# Mutating a minibinder against an MXAN-0049 immunity protein

The starting design is a 67-residue helical minibinder. Its target is an immunity MXAN-0049 protein domain-containing protein from Pseudomonadota, possibly a single domain of it.

Target sequence: MRFYRLIADPDSSHRWFLDSPKTLSGEQVDPRIFTYGFAVEPQPPLVVPVDQDGERIGFNFAAFDMVVTPAAINEKLGSLAGAAIQRFPVLTDSDEAFEILNVCDLVECLDETRCHVTRWTPSDGRPEKIGEYRMVVGLKIDANRAAGHHIFRVAGWSIALIVSEDVKKLFENAGLSGVVYQRVD

Starting design: MYREVFQLWVRLKQLESKRGSSPEIDALIEFIENLMDLVKMGDITEEEYKKLYEEAKEAIEELEEEQ

Computed backbone of the complex, before any changes:
Amino acid sequence: MRFYRLIADPDSSHRWFLDSPKTLSGEQVDPRIFTYGFAVEPQPPLVVPVDQDGERIGFNFAAFDMVVTPAAINEKLGSLAGAAIQRFPVLTDSDEAFEILNVCDLVECLDETRCHVTRWTPSDGRPEKIGEYRMVVGLKIDANRAAGHHIFRVAGWSIALIVSEDVKKLFENAGLSGVVYQRVD
Amino acid sequence: MYREVFQLWVRLKQLESKRGSSPEIDALIEFIENLMDLVKMGDITEEEYKKLYEEAKEAIEELEEEQ
Repeated sequence: MRFYRLIADPDSSHRWFLDSPKTLSGEQVDPRIFTYGFAVEPQPPLVVPVDQDGERIGFNFAAFDMVVTPAAINEKLGSLAGAAIQRFPVLTDSDEAFEILNVCDLVECLDETRCHVTRWTPSDGRPEKIGEYRMVVGLKIDANRAAGHHIFRVAGWSIALIVSEDVKKLFENAGLSGVVYQRVD
Repeated sequence: MYREVFQLWVRLKQLESKRGSSPEIDALIEFIENLMDLVKMGDITEEEYKKLYEEAKEAIEELEEEQ
């Protein structure tokens, strides 16, 4: 099975940029809770404001890479990988229905033999991070450890959002804009 | 922070598309991609970010002027 990291499309340069979610009363919700790879509690109705106006694209990394994608795509994704995702409907400045997509599957699959990693050390002044990855360059994963997973985050490097080839084809067949696929297996 | 460094990344990818790859462009792409990752993880202070962002921006401008 082939696996791909989702990357914002550099050719979508005039696209909109989405901001942090907030409640209907205007209270800010921390977007990072949707990026750690853990399931979160049910949310109140949320608004995802536009930070910079532009072309509406389907796949969005919003603030801190909180994923915002069309409800229609997430419905199809749920048929393949429903246990790995949570969907939170959001209001946006678009006629299309969008959701925060929380990918709550963490897979221990980083292949340290094929990428360059550095780790936090005591001299870095961040004692809570010692031993964790500080930098991952040229990300590669072990496909055997990822077998049977379709959409997931890399344990230890959760900003790396990975899809199987089946999900990549699902997104491509649906015409999902704003994303490119970097093979990582 | 993220939107700014993303726009630098777009700018550099467009330069790469126009000129083709080079060791200098590849190294700068890696630098900017690592900076984006640090911003996404929340592992960078505003002071560190500003310094690294300005270094990347100056390097891109130098490359653009080497016609």

The binder's first helix lies along the target's Ala8, Pro10 and Phe17. Its second helix rests against the target's Met135, Trp157 and Ile159, and the following loop reaches Trp120 and Lys129. Each variant is compared with the incumbent, the best design up to that point. All structures and outcomes here are computed, and none has been confirmed by experiment.

## V10S

Binder Val10, in the first helix, only grazes the target's Pro10 and Ser13. What happens when it becomes serine?

The mutation is predicted to be strongly beneficial, and this variant becomes the incumbent. Serine sits against target Pro10 and hydrogen-bonds to its backbone, while the backbone of binder Val39 gains a hydrogen bond to target Arg32. A small hydroxyl-bearing residue probably suits this spot because it can pair with the loop's main chain, as valine's side chain cannot.

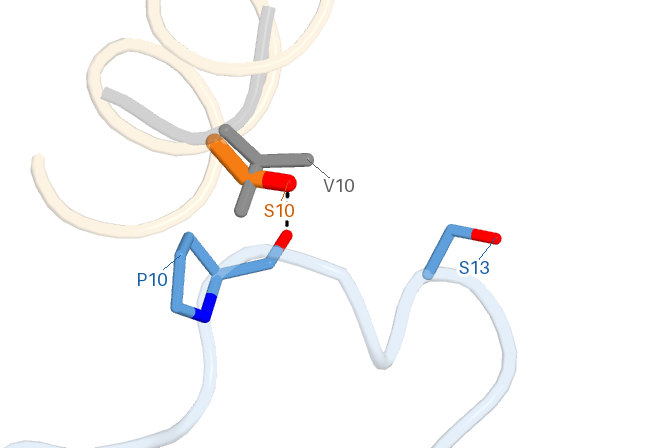
V10S beside target Pro10 and Ser13, with the old side chain in gray, the new one in orange and target residues in blue. In every panel, a dashed line is a polar contact in that particular model; the discussion ignores those that don't recur across predictions.

## R3N

Binder Arg3, in the first helix, lies against target Phe17, forms a salt bridge with Asp51 and hydrogen-bonds to Gln52. How does asparagine fare there?

The prediction is strongly deleterious, so arginine stays. Asparagine still touches Phe17 and hydrogen-bonds to Asp51, but the charge pairing and the Gln52 contact vanish, as does the bond from binder Val39 to Arg32. Losing arginine's reach and charge may be costly in this particular design.

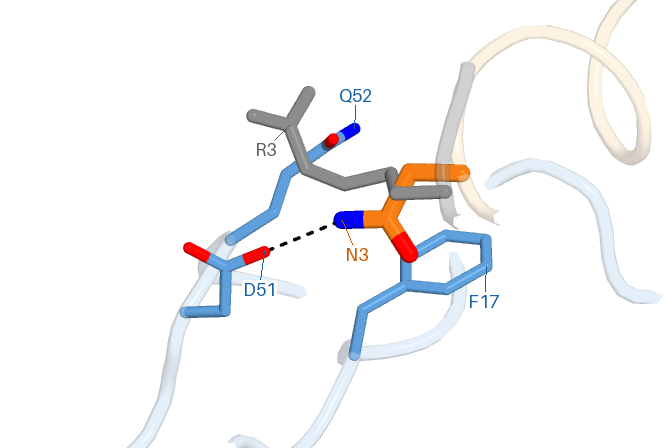
R3N with target Phe17, Asp51 and Gln52.

## D43S

In the loop after the second helix, binder Asp43 leans on target Trp120 and forms salt bridges with Arg126 and Lys129. What does serine do in its place?

This variant is predicted to be strongly deleterious and is dropped. Serine makes no lasting contact with the target, probably because it is too short to engage this patch. The Val39 hydrogen bond also goes, and new contacts from binder Phe6 and Trp9 do not compensate.

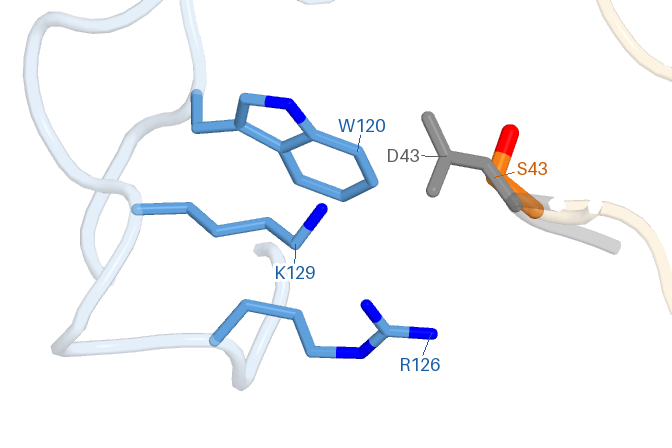
D43S with target Trp120, Arg126 and Lys129.

## W9Y

Binder Trp9, in the first helix, rests against the target's Ile7 and Pro10. What follows from exchanging it for tyrosine?

The exchange is predicted to be beneficial, and the incumbent now carries V10S and W9Y. Tyrosine keeps the Pro10 contact and gives up Ile7, while binder Phe6 newly reaches target Asp9 and Pro10. Aromatic rings stack well against proline, and the smaller ring may let the helix settle more snugly. The gain comes even though binder Asp37 leaves Trp157 and Val39 loses its bond to Arg32.

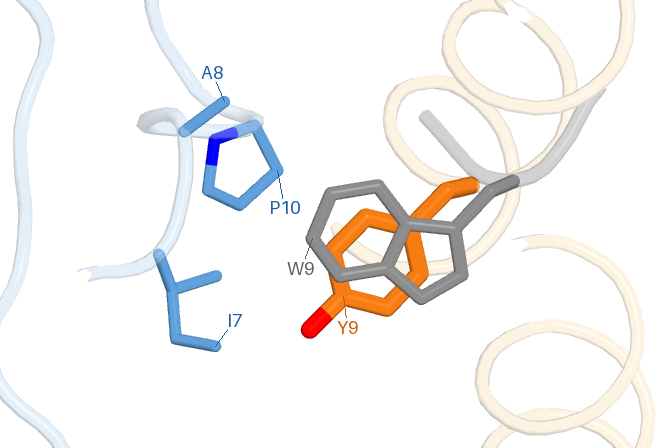
W9Y with target Ile7, Ala8 and Pro10.

## S17K

Binder Ser17, farther along the first helix, has no consistent contact with the target. Does a lysine there change anything?

The predicted effect is neutral, and serine stays. Lysine does form a salt bridge with target Asp11. Such a pair at the edge of an interface may earn little, since both charges are already well accommodated by water.

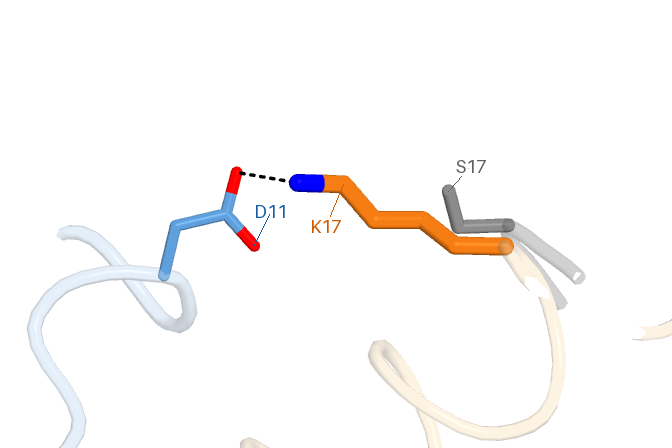
S17K with target Asp11.

## Q7L

Binder Gln7, in the first helix, only brushes target Phe17 and Gln52. How does leucine compare?

Leucine is predicted to be beneficial, and Q7L joins V10S and W9Y in the incumbent. The new side chain nestles against target Ser13 and Phe17. The likely reason is that a branched hydrocarbon covers the exposed aromatic ring better than a polar amide does.

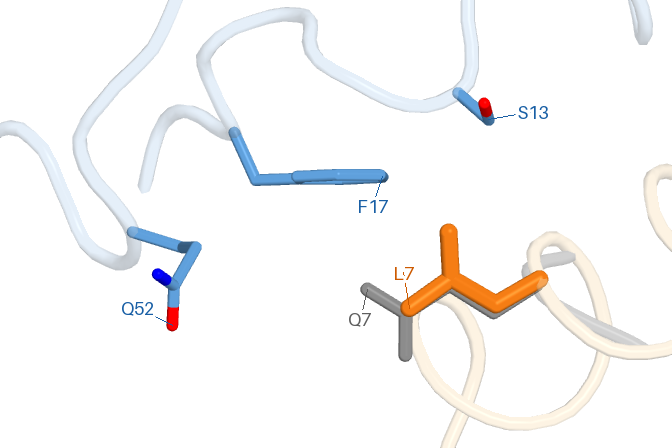
Q7L with target Ser13, Phe17 and Gln52.

## Y2F

Near the start of the first helix, binder Tyr2 skims target Ala8, Phe61, Ala63 and Phe64. What comes of removing its hydroxyl?

The mutation is predicted to be neutral and is not kept. Phenylalanine remains loosely placed near Ala8, Phe61 and Ala63, suggesting that the hydroxyl contributes little. Elsewhere, binder Phe6 reaches target Arg15, while binder Lys40 loses its bonds to Arg32 and Asp65 and approaches the like-charged Arg5, all with no clear net effect.

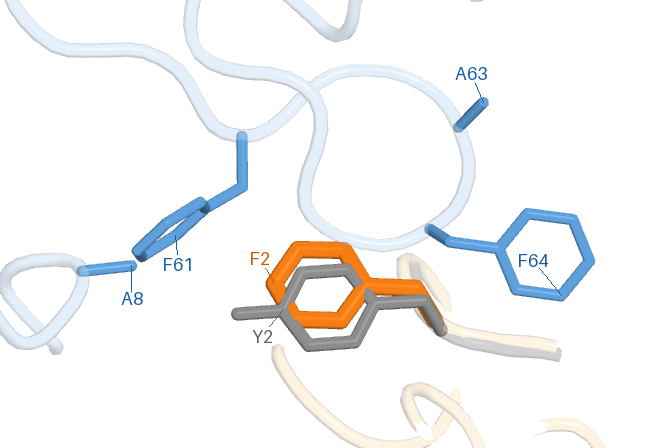
Y2F with target Ala8, Phe61, Ala63 and Phe64.

## Y2W

Binder Tyr2 still has only glancing contact with that nonpolar patch. What about the larger ring of tryptophan?

This too is predicted to be neutral, leaving the incumbent unchanged. Tryptophan makes closer contact, with target Ala8 and Phe17. Binder Phe6 already covers those residues, which may be why the added bulk brings no advantage.

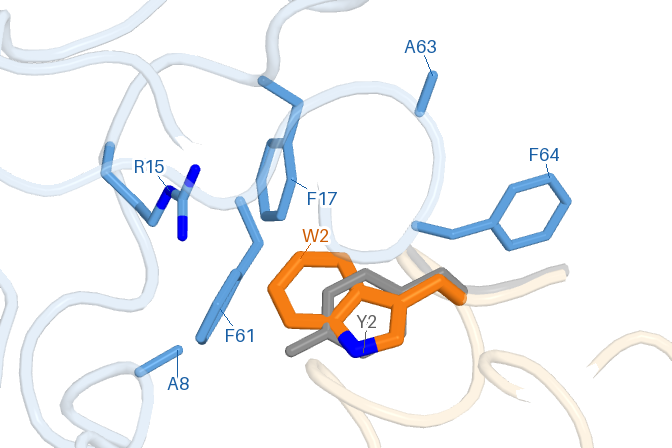
Y2W with target Ala8, Arg15, Phe17, Phe61, Ala63 and Phe64.

## E30D

Binder Glu30, in the second helix, lies against target Val137. What happens if it keeps its charge but becomes one carbon shorter?

Aspartate is predicted to be strongly deleterious, so glutamate remains. The shorter residue loses touch with the target, and the backbone of binder Lys40 loses its hydrogen bond to Arg32. Reach appears to matter, and aspartate also favors helices less than glutamate does, though the contacts alone hardly explain so large a drop.

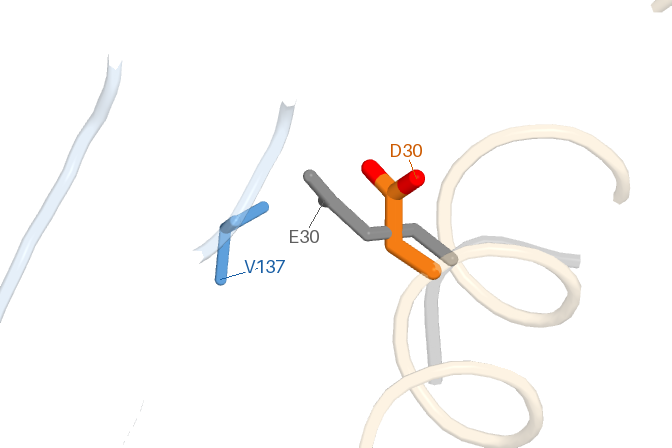
E30D with target Val137.

## N34I

One turn farther along, binder Asn34 touches target Met135. How does a nonpolar isoleucine do?

The variant comes out neutral in the prediction and is set aside. Isoleucine contacts both Met135 and Val137. Perhaps the extra packing is offset by the awkward fit of a beta-branched residue in a helix, but the contacts do not settle this.

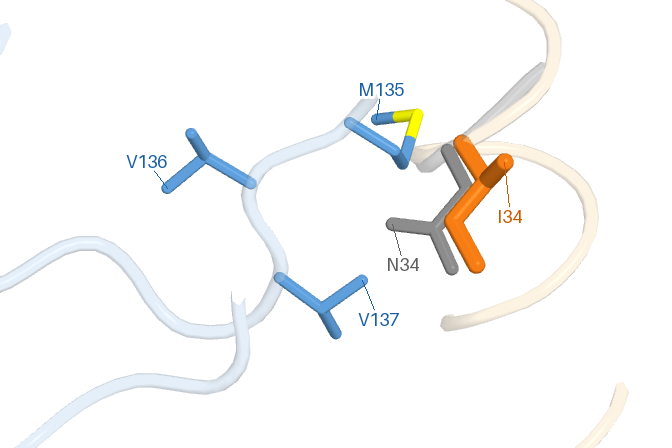
N34I with target Met135, Val136 and Val137.

## D43N

Binder Asp43 still sits against target Trp120 and pairs with Arg126 and Lys129. What is the effect of asparagine, similar in shape but uncharged?

The change is predicted to be neutral, and aspartate is retained. Asparagine keeps the Trp120 contact and hydrogen-bonds to Lys129 and the backbone of target Arg134, while binder Lys40 shifts from Phe61 to Phe64. Set beside D43S, which was made in an earlier incumbent, this suggests that size and hydrogen bonding matter here more than charge itself.

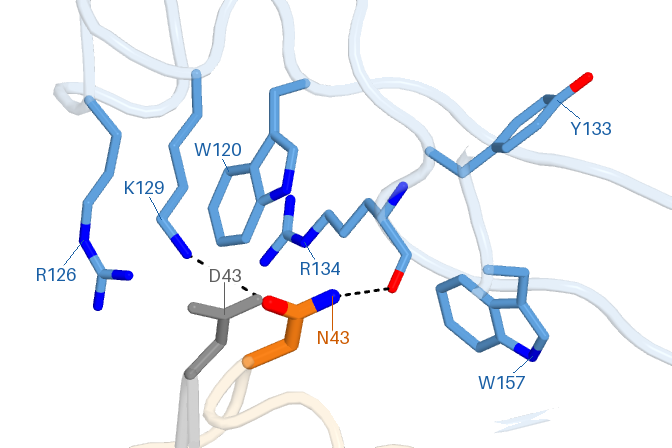
D43N with target Trp120, Arg126, Lys129, Tyr133, Arg134 and Trp157.

## F6L

Binder Phe6, in the first helix, spans target Ala8, Asp9, Pro10 and Phe17. How does leucine perform in that space?

The predicted outcome is deleterious, and phenylalanine stays. Leucine holds Ala8 and Phe17 but no longer reaches Asp9 or Pro10. Binder Tyr2 moves against Phe61, and Lys40 loses its bond to Arg32. The broad, flat ring probably bridges this surface in a way that a smaller aliphatic group cannot.

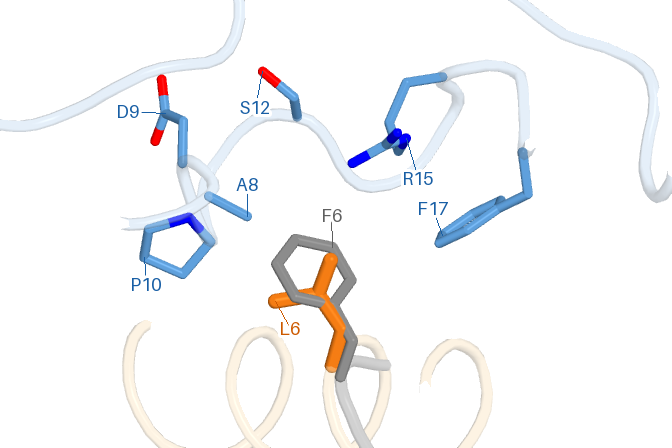
F6L with target Ala8, Asp9, Pro10, Ser12, Arg15 and Phe17.

## Y2V

Binder Tyr2 continues to graze target Ala8, Phe61, Ala63 and Phe64. What if its ring gives way to a small valine?

Neutral is again the prediction, so tyrosine remains. Valine touches Phe64, while binder Lys40 leaves Phe61 and Asp43 loses its salt bridge to Arg126. With phenylalanine, tryptophan and valine all tolerated, this position seems to bear little of the load.

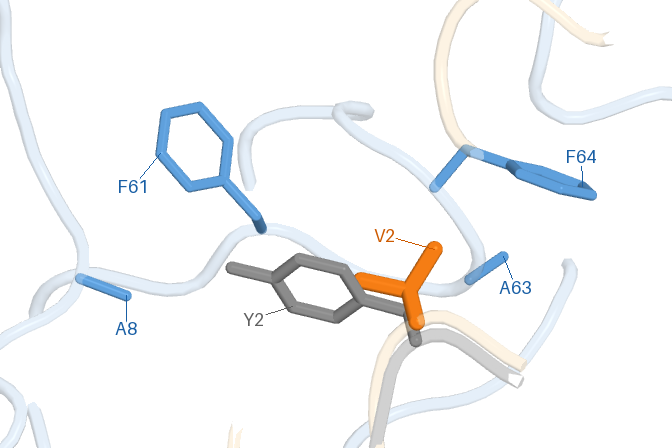
Y2V with target Ala8, Phe61, Ala63 and Phe64.

## R3N with Tyr9 and Leu7 present

In the current incumbent, binder Arg3 touches target Phe17 and Gln52 and forms a salt bridge with Asp51. What does asparagine do in this setting?

Here the mutation is predicted to be neutral, and it is not adopted. As before, asparagine touches Phe17 and hydrogen-bonds to Asp51, so its own contacts do not explain the different result. Arginine now has no hydrogen bond to Gln52 to lose, and binder Tyr9 and Leu7 may steady the helix enough to make it dispensable. A mutation's effect can depend on the design that receives it.

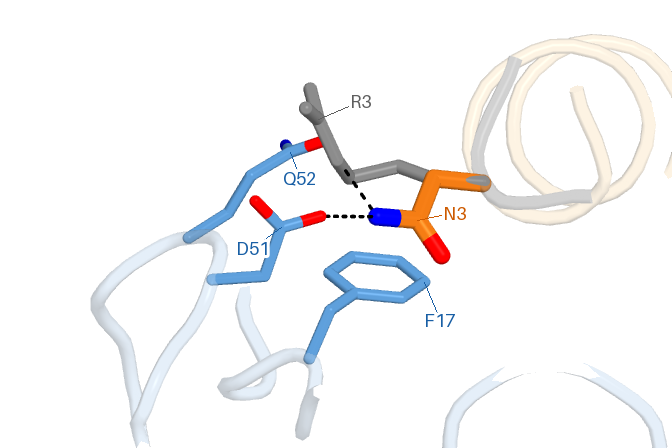
R3N in the design carrying Tyr9 and Leu7, with target Phe17, Asp51 and Gln52.

## Y9N

Binder Tyr9 rests against target Pro10. What results from putting asparagine there?

The variant is predicted to be strongly deleterious and is discarded. Asparagine finds no stable partner, binder Phe6 loses Asp9 and Pro10, and binder Leu7 loses Phe17. Binder Tyr2 gains contact with Ala63, and Asn34 hydrogen-bonds to the backbone of Arg134 and Val136, without making up the loss. A ring at position 9, tryptophan or better still tyrosine, seems to help seat the first helix.

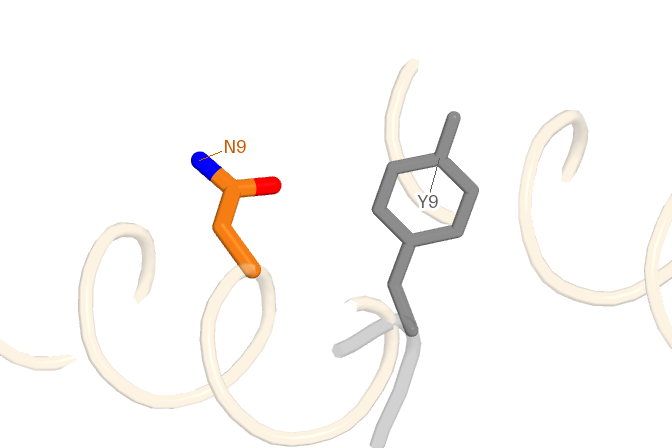
Y9N with the old binder laid onto the new pose, where no target residue is close enough to be drawn.

## What the target wants from a binder

The best design carries Q7L, W9Y and V10S. It is predicted to be a large improvement on the start, and its interface is modelled with confidence.

Final design: MYREVFLLYSRLKQLESKRGSSPEIDALIEFIENLMDLVKMGDITEEEYKKLYEEAKEAIEELEEEQ

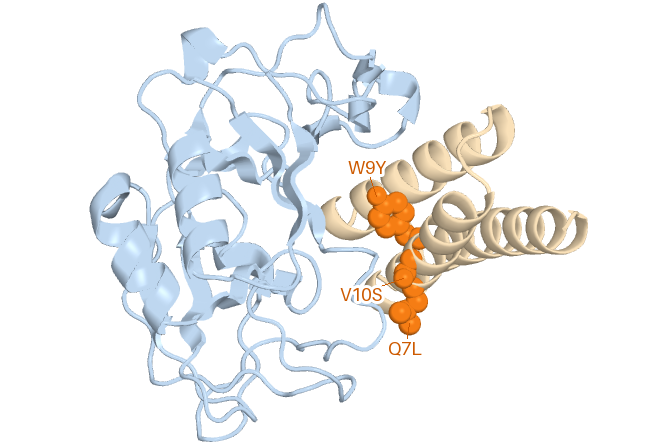
The whole final complex, with the target in pale blue, the binder in pale orange and side chains that differ from the start as orange spheres.

On the binder's first helix, the predictions favor a close fit around target Pro10 and Phe17: phenylalanine at 6, nonpolar leucine at 7, tyrosine at 9 and serine at 10 to bond with the target's backbone. Arginine is the safer choice at 3, although its importance depends on context.

Farther along the binder, they favor glutamate at 30, long enough to reach target Val137, and aspartate or asparagine at 43, facing Trp120 and Lys129. Binder Asp37 and Lys40 pair with target Arg5 and Asp65, and binder Leu38 and Met41 cover Met135, Trp157 and Ile159, but these positions were never varied.

The substitutions tried at binder positions 2, 17 and 34 bring no predicted gain, even when they add contacts. What the predictions disfavor is shortening the side chains at 30 and 43, or giving up the aromatic rings at 6 and 9.